# Exploring a minibinder interface with ferric uptake regulation protein

Target, ferric uptake regulation protein from a Planctomycetota bacterium: MTSAEREAFCKMTDPRVKEEIEAVQEYFRRVGFRWTKQRQAIVETAFLNHHHFSAEQLFDLVRKHKSGGSVHLATVYRTLQVLEEGSFVEGMDMGKAGRLYEHVFGHDHHDHVICSDCGKIFEFCDDELEERKALAASKLGLKIEAHTLKIYGSCDELRDTGHCKHREERLRQGLIEEA

Starting design, a 77-residue minibinder: QYFDFRPFFNSEAQRRELRAYFRRALDAERARRGAGGADDDDDEFMIDELEFLAELDIDDPRYARASRDFLERRQRQ

Predicted structure:
């Protein structure tokens, strides 16, 4: 699958959002995490967001939700923690930029390459790499049920030219701060 | 009770004192519910929030953010 095809697939409106919400409800029930209107607002907002977000960004978005006016920041933090424990979202530590989350349940798998210089997150899926992951697990007598791969690297463009449009864009958007 | 939350972010001792306040508030709320208090969504949020704040590392940046949010709401009541 080409890079363009993977990007287009990831940006499609996922018709499975209802099924994803139902899966979260069942998971919450199983772990004893009560399904409330406020937690529903948080989950729905997170699952309709197709980009990376911080807990604080999610909190701001949830307040615009019909049932979100009474949502507390601690509730957002706790709900994201439970969602991450259930593998419905994946968190990424970005150093001084804080922690970012991505809705991952119900989507095709992709791995992350993270630029240590500008914080840009590149998503990819390589069929040969996926085959090697499966082969490695099989050699140990296992079939893969889940995995994550995060690769951190430094930016050749910034080093070679002194400029990085991704860093400039992220600074403008307030996603990172000047050092 | 009215709290000026600003001093609670200046030192480790102040953060620990705020943590003790959250633990006492949690214990009081649990005792109130054990005496037949109503159990609704608002009450569950209070206990859930207090449990989170009582258990979170006081040096976690989320502690400062969430405790400020809590105290600001209590000031308005």
């Amino acid at each position: 699958m080409t890079s363009a095809e993977r990007e287009a697939f990831c940006k499609m409106t996922d018709p499975r959002v209802k099924e994803e919400i139902e899966a979260v409800q069942e998971y919450f029930r199983r772990v004893g995490f009560r399904w409330t209107k406020q937690r529903q607002a948080i989950v729905e907002t997170a699952f309709l967001n197709h980009h990376h977000f911080s807990a604080e960004q999610l909190f701001d978005l949830v307040r615009k939700h019909k049932s979100g006016g009474s949502v507390h920041l601690a509730t957002v933090y706790r709900t994201l923690q439970v969602l991450e424990e259930g593998s419905f979202v994946e968190g990424m530590d970005m150093g001084k930029a804080g922690r970012l989350y991505e809705h991952v349940f119900g989507h095709d798998h992709h791995d992350h390459v993270i630029c240590s210089d500008c914080g840009k997150i590149f998503e990819f899926c390589d069929d040969e790499l996926e085959e090697r992951k499966a082969l490695a697990a099989s050699k140990l007598g296992l079939k893969i049920e889940a995995h994550t791969l995060k690769i951190y690297g430094s930016c050749d463009e910034l080093r070679d030219t002194g400029h990085c449009k991704h860093r400039e864009e992220r600074l403008r958007q307030g996603l990172i701060e000047e050092a | 009770q009215y709290f000026d939350f600003r001093p609670f972010f200046n030192s480790e001792a102040q953060r620990r004192e705020l943590r003790a306040y959250f633990r006492r508030a949690l214990d009081a709320e649990r005792a109130r519910r054990g005496a037949g208090g109503a159990d609704d969504d608002d009450d569950e949020f209070m206990i859930d929030e207090l449990e989170f704040l009582a258990e979170l590392d006081i040096d976690d940046p989320r502690y400062a953010r969430a405790s400020r949010d809590f105290l600001e709401r209590r000031q308005r009541q």

The target site runs from Arg34 to Arg39 and from Ser70 to Arg78, with Glu56, Phe59 and Arg63 also taking part. It mixes positive charges with polar groups and nonpolar surfaces, and the binder meets it mainly through its second and third helices. All structures and outcomes here are computed predictions, not laboratory measurements. Each step mutates the best design so far and is compared with it.

## Step 1: E49T

The binder's Glu49, in helix 2, hydrogen bonds to the target's His72 and rests against His72 and Ala74. What happens with threonine there?

Result: Predicted binding is reduced, and the starting design stays. The variant cannot be placed reliably on the target. Threonine's branched shape may fit poorly, or this design may depend on glutamate's hydrogen bond.

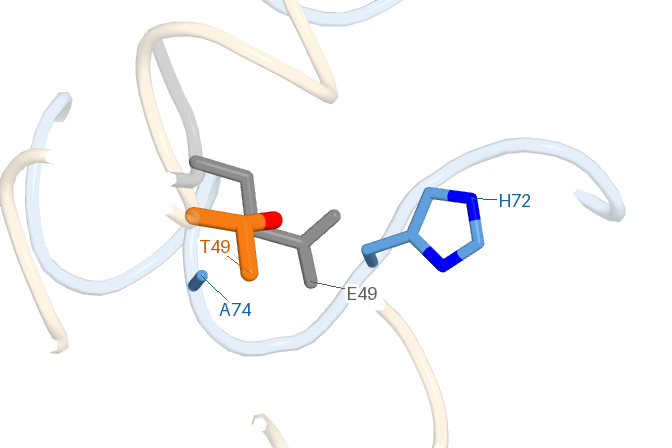
E49T beside His72 and Ala74, with the old side chain gray, the new one orange and target residues blue. These views use one predicted model apiece and draw its polar contacts as dashes; the text counts only contacts that most of the models share.

## Step 2: R62M

In helix 3, the binder's Arg62 lies against the target's Tyr77. How does methionine, long but uncharged, compare?

Result: The mutation is predicted to be deleterious and is dropped. No dependable binding arrangement emerges. Arginine's flat, charged end may suit the aromatic ring in a way methionine cannot copy.

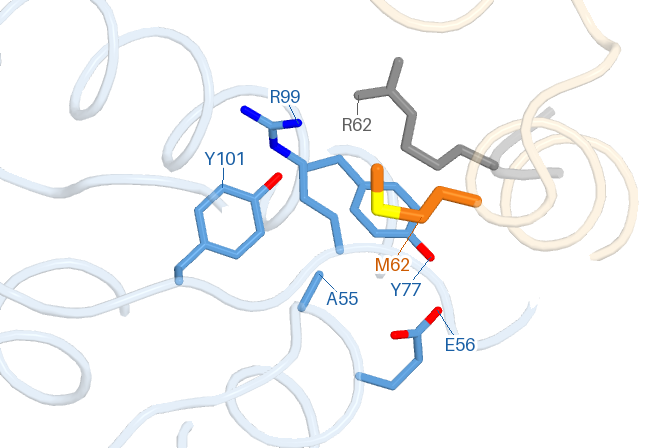
R62M with the target's Glu56, Tyr77 and Tyr101.

## Step 3: D48H

The binder's Asp48, in helix 2, forms a salt bridge with the target's Arg39. What does histidine do here?

Result: Predicted binding is reduced, so Asp48 stays. The variant's placement is uncertain, but a bulky ring that can carry positive charge is plausibly a poor neighbor for arginine.

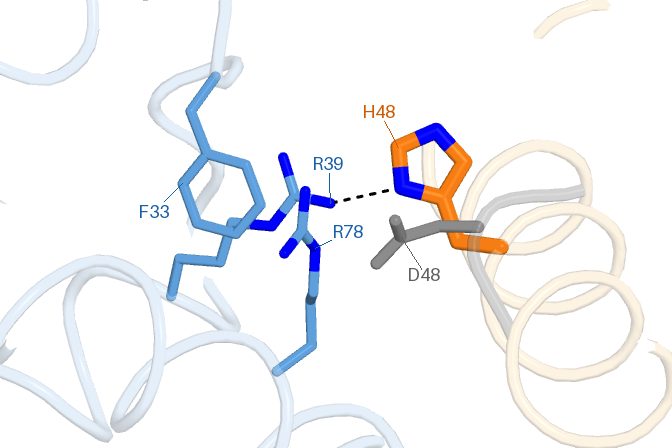
D48H with the target's Phe33, Arg39 and Arg78.

## Step 4: F45E

The binder's Phe45, in helix 2, sits against the target's Gln38 and Thr75. What follows from exchanging its ring for an acid?

Result: Predicted binding is greatly improved, making this the best design so far. Glu45 keeps those neighbors and hydrogen bonds to Thr75 and the backbone of His72. The binder's Asp39 and Asp42 also gain salt bridges to the target's Arg34 and Lys37, respectively. Glutamate probably satisfies polar groups that phenylalanine could only cover.

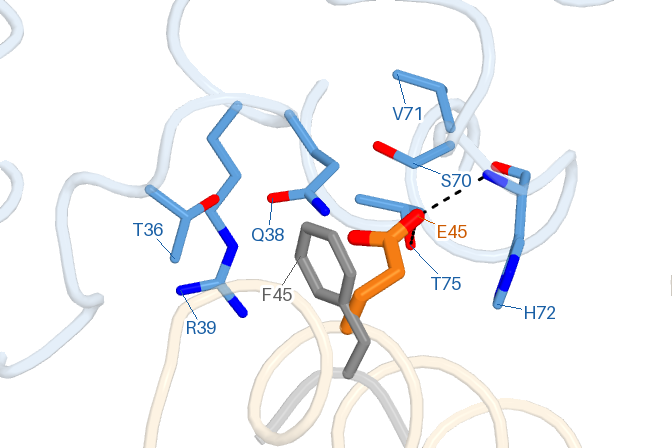
F45E with the target's Gln38, His72 and Thr75.

## Step 5: D42Y

The binder's Asp42, in helix 2, now pairs with the target's Lys37 and hydrogen bonds to Gln38. How does tyrosine fare?

Result: The change is predicted to be strongly deleterious and is discarded. Tyr42 finds no lasting partner, and the binder's Asp39 and Asp40 lose their bonds to the target's Arg34. The large ring may unsettle this whole acidic stretch.

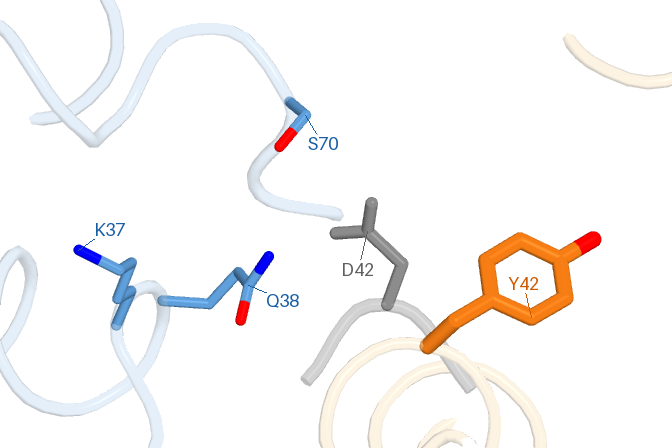
D42Y with the target's Lys37, Gln38 and Ser70.

## Step 6: D41N

The binder's Asp41, in helix 2, makes a salt bridge with the target's Arg34, contacts Thr36 and Lys37, and hydrogen bonds to Lys37's backbone. What if it becomes asparagine, similar in shape but neutral?

Result: Predicted binding is sharply reduced, so Asp41 stays. Asn41 only grazes the target, while the binder's Asp39, Asp40 and Asp42 lose bonds to Arg34 or Lys37. The charge at position 41 seems to hold the surrounding network together.

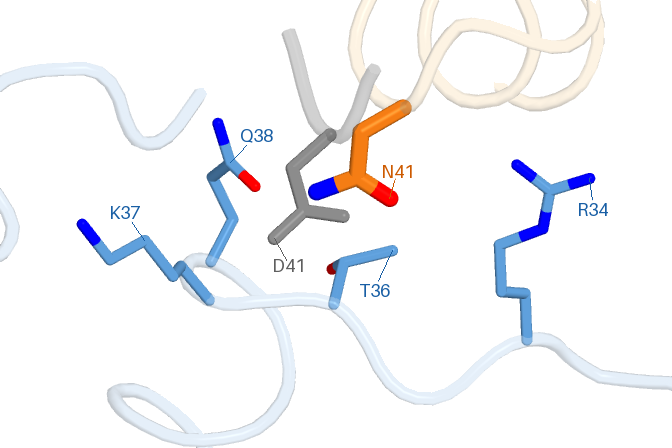
D41N with the target's Arg34, Thr36, Lys37 and Gln38.

## Step 7: E51D

The binder's Glu51, in helix 2, has no consistent contact with the target. What is the effect of shortening it to aspartate?

Result: The mutation is predicted to be neutral and is not adopted. Asp51 just brushes the target's Arg78, suggesting that neither acid contributes much.

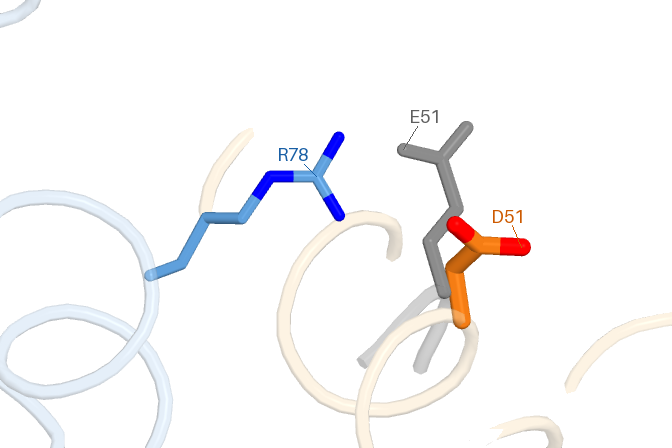
E51D with the target's Arg78.

## Step 8: F52L

The binder's Phe52, in helix 2, nestles against the target's Ala74 and Tyr77. How does leucine, another hydrophobic residue, compare?

Result: Predicted binding is much reduced, and Phe52 remains. The complex has no trustworthy predicted arrangement. Hydrophobicity alone appears insufficient, perhaps because this surface needs a broad, flat ring.

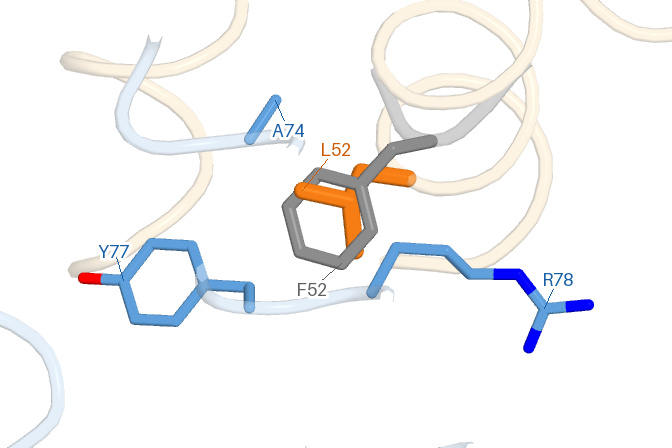
F52L with the target's Ala74, Tyr77 and Arg78.

## Step 9: E45D

The binder's Glu45 touches the target's Gln38 and hydrogen bonds to Thr75 and the His72 backbone. What happens with a shorter acid?

Result: Predicted binding is essentially unchanged, and Glu45 is retained. Asp45 still contacts Gln38 and hydrogen bonds to His72 and Thr75. The carboxylate seems to matter more than the length of its stem.

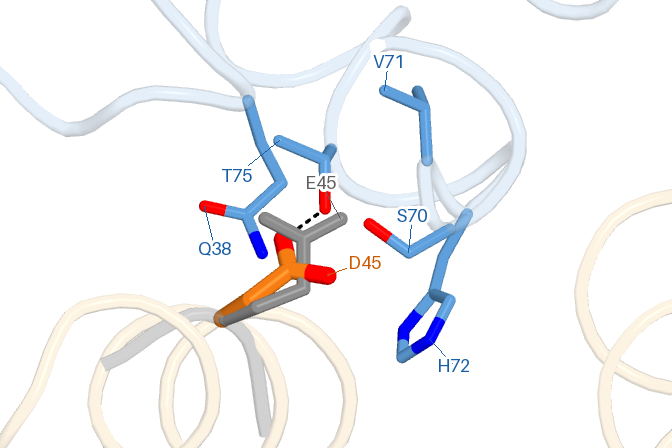
E45D with the target's Gln38, His72 and Thr75.

## Step 10: R62P

The binder's Arg62 still leans on the target's Tyr77. What does proline do at this helical position?

Result: Proline is predicted to be highly deleterious and is rejected. The binder's position becomes uncertain. Like methionine, proline lacks arginine's charged end, and its rigid backbone may also distort helix 3.

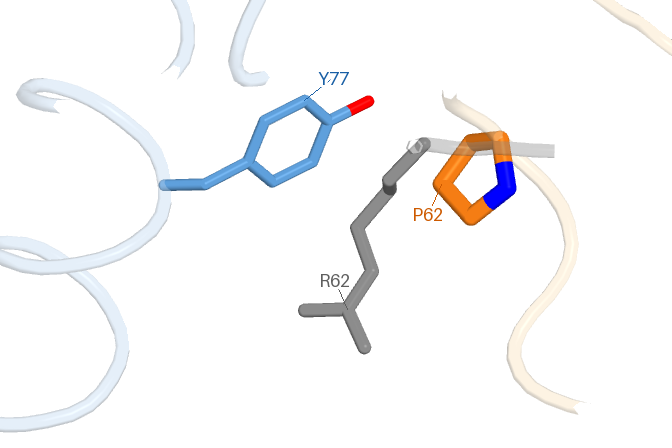
R62P with the target's Tyr77.

## Step 11: F52Q

The binder's Phe52 covers the target's Ala74 and Tyr77. How does polar glutamine perform there?

Result: Predicted binding is greatly reduced, so phenylalanine stays. Again the variant cannot be positioned with confidence. Together with leucine, this points to a need for the aromatic ring.

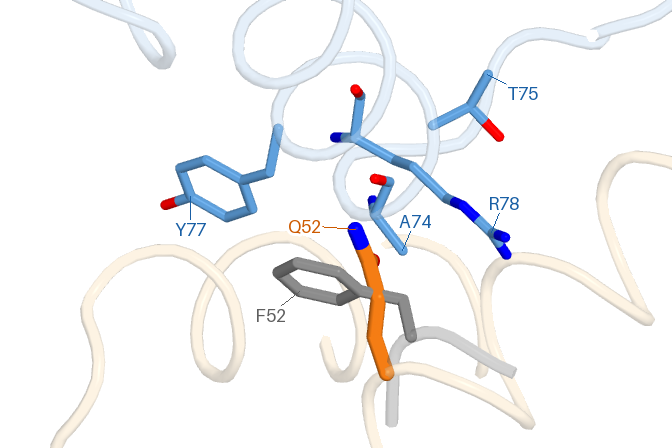
F52Q laid onto the earlier design's pose, with the target's Ala74, Thr75, Tyr77 and Arg78.

## Step 12: D48T

The binder's Asp48 pairs with the target's Arg39 and now also touches Arg78. What comes of placing threonine here?

Result: The mutation is predicted to be beneficial and joins F45E in the best design so far. Thr48 trades the salt bridge for a hydrogen bond to Arg39, still touches Arg78 and adds contact with Thr75. A compact polar residue seems to fit where histidine did not, and the added packing may outweigh the lost charge.

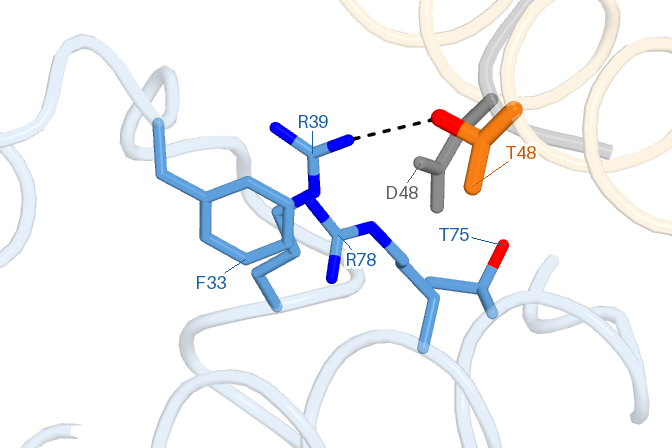
D48T with the target's Arg39, Thr75 and Arg78.

## Step 13: D42N

The binder's Asp42 has a salt bridge to the target's Lys37 and a hydrogen bond to Gln38. What if it loses its charge but keeps its size?

Result: Predicted binding is about unchanged, and Asp42 stays. Asn42 gives up the salt bridge but preserves the bond to Gln38. Given the tyrosine outcome, small size and hydrogen bonding probably count for more than charge here.

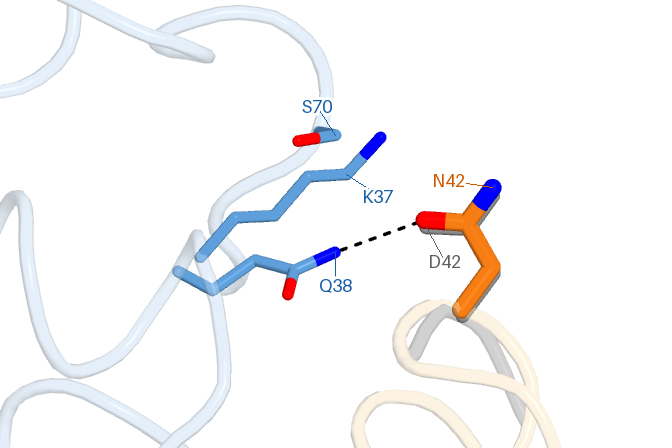
D42N with the target's Lys37, Gln38 and Ser70.

## Step 14: E49A

The binder's Glu49 still hydrogen bonds to the target's His72 and contacts Ala74. What does trimming it to alanine do?

Result: The change is predicted to be neutral and is not carried forward. Ala49 touches only His72, but the binder's Glu45 gains a hydrogen bond to His72, while its Leu53 and Asp69 meet the target's Ala74 and Phe59, respectively. These contacts may compensate. Threonine was tried before F45E and D48T, so its different outcome could reflect either its shape or that earlier interface.

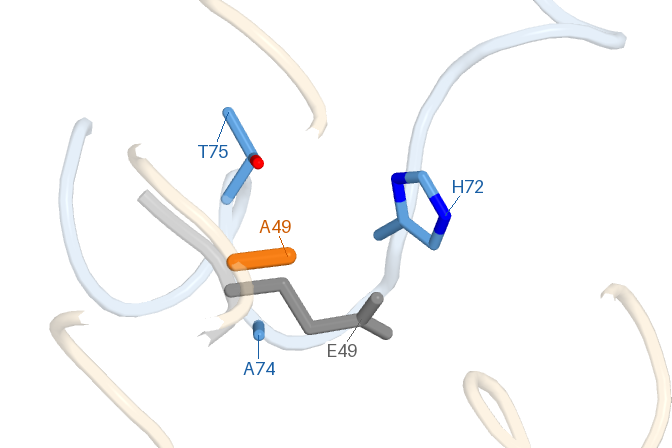
E49A with the target's His72, Ala74 and Thr75.

## Step 15: R73E

In helix 3, the binder's Arg73 lies against the target's His72 and hydrogen bonds to it. What follows from reversing its charge?

Result: Predicted binding is strongly reduced, and Arg73 is kept. Glu73 still touches His72 but loses the hydrogen bond. It may also crowd negative charge near the binder's Glu45 and Glu49, which contact the same histidine.

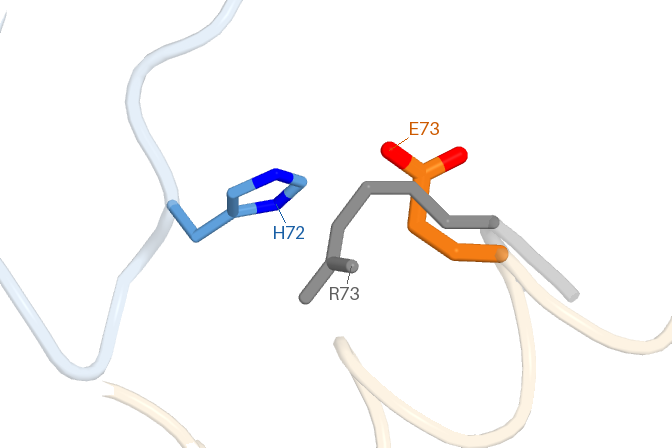
R73E with the target's His72.

## Step 16: E45L

The binder's Glu45 sits beside the target's Gln38, hydrogen bonding to Thr75 and the His72 backbone. How does leucine, similar in size but nonpolar, compare?

Result: Leucine is predicted to be severely deleterious, so Glu45 stays. No reliable complex is obtained. Like the original phenylalanine, leucine's side chain cannot form the hydrogen bonds that both acids make, which likely explains the loss.

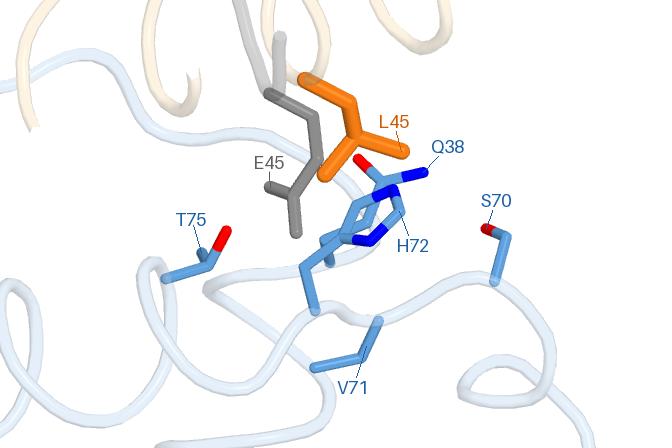
E45L with the target's Gln38, His72 and Thr75.

## The final design

The best design overall carries F45E and D48T. Its predicted binding is greatly improved over the start, and its interface is modelled with confidence.

Final sequence: QYFDFRPFFNSEAQRRELRAYFRRALDAERARRGAGGADDDDDEEMITELEFLAELDIDDPRYARASRDFLERRQRQ

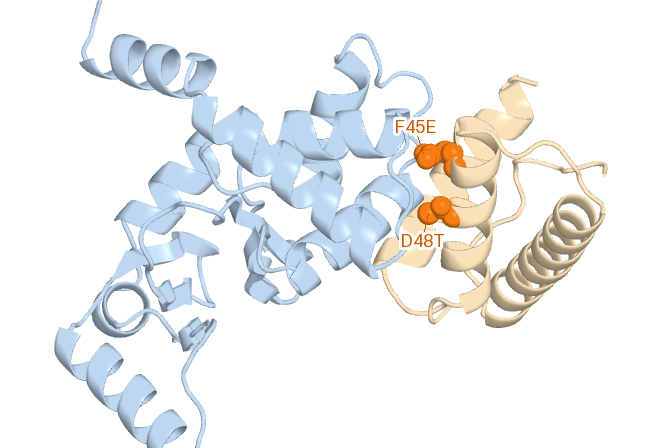
The final complex, with the target pale blue, the binder pale orange and the side chains that differ from the start as orange spheres.

## What this target wants from a binder

Along helix 2, the predictions favor acids at particular positions: aspartate at 41, facing the target's Arg34 and Lys37, and glutamate or aspartate at 45, bonding to His72 and Thr75. Elsewhere, a salt bridge can be spared. Position 42 accepts aspartate or asparagine beside Gln38, and position 48 prefers threonine against Arg39, Thr75 and Arg78. Position 49 tolerates alanine in the final interface, and either acid serves at 51.

Around the target's Ala74 and Tyr77, the predictions favor the binder's aromatic Phe52, with Arg62 also against Tyr77. The binder's Arg73 is favored as a hydrogen-bonding partner for His72.

The predictions argue against neutralizing position 41, bulky rings at 42 or 48, nonpolar side chains at 45, leucine or glutamine at 52, methionine or proline at 62, and glutamate at 73. Threonine at 49 is also disfavored, at least in the starting design.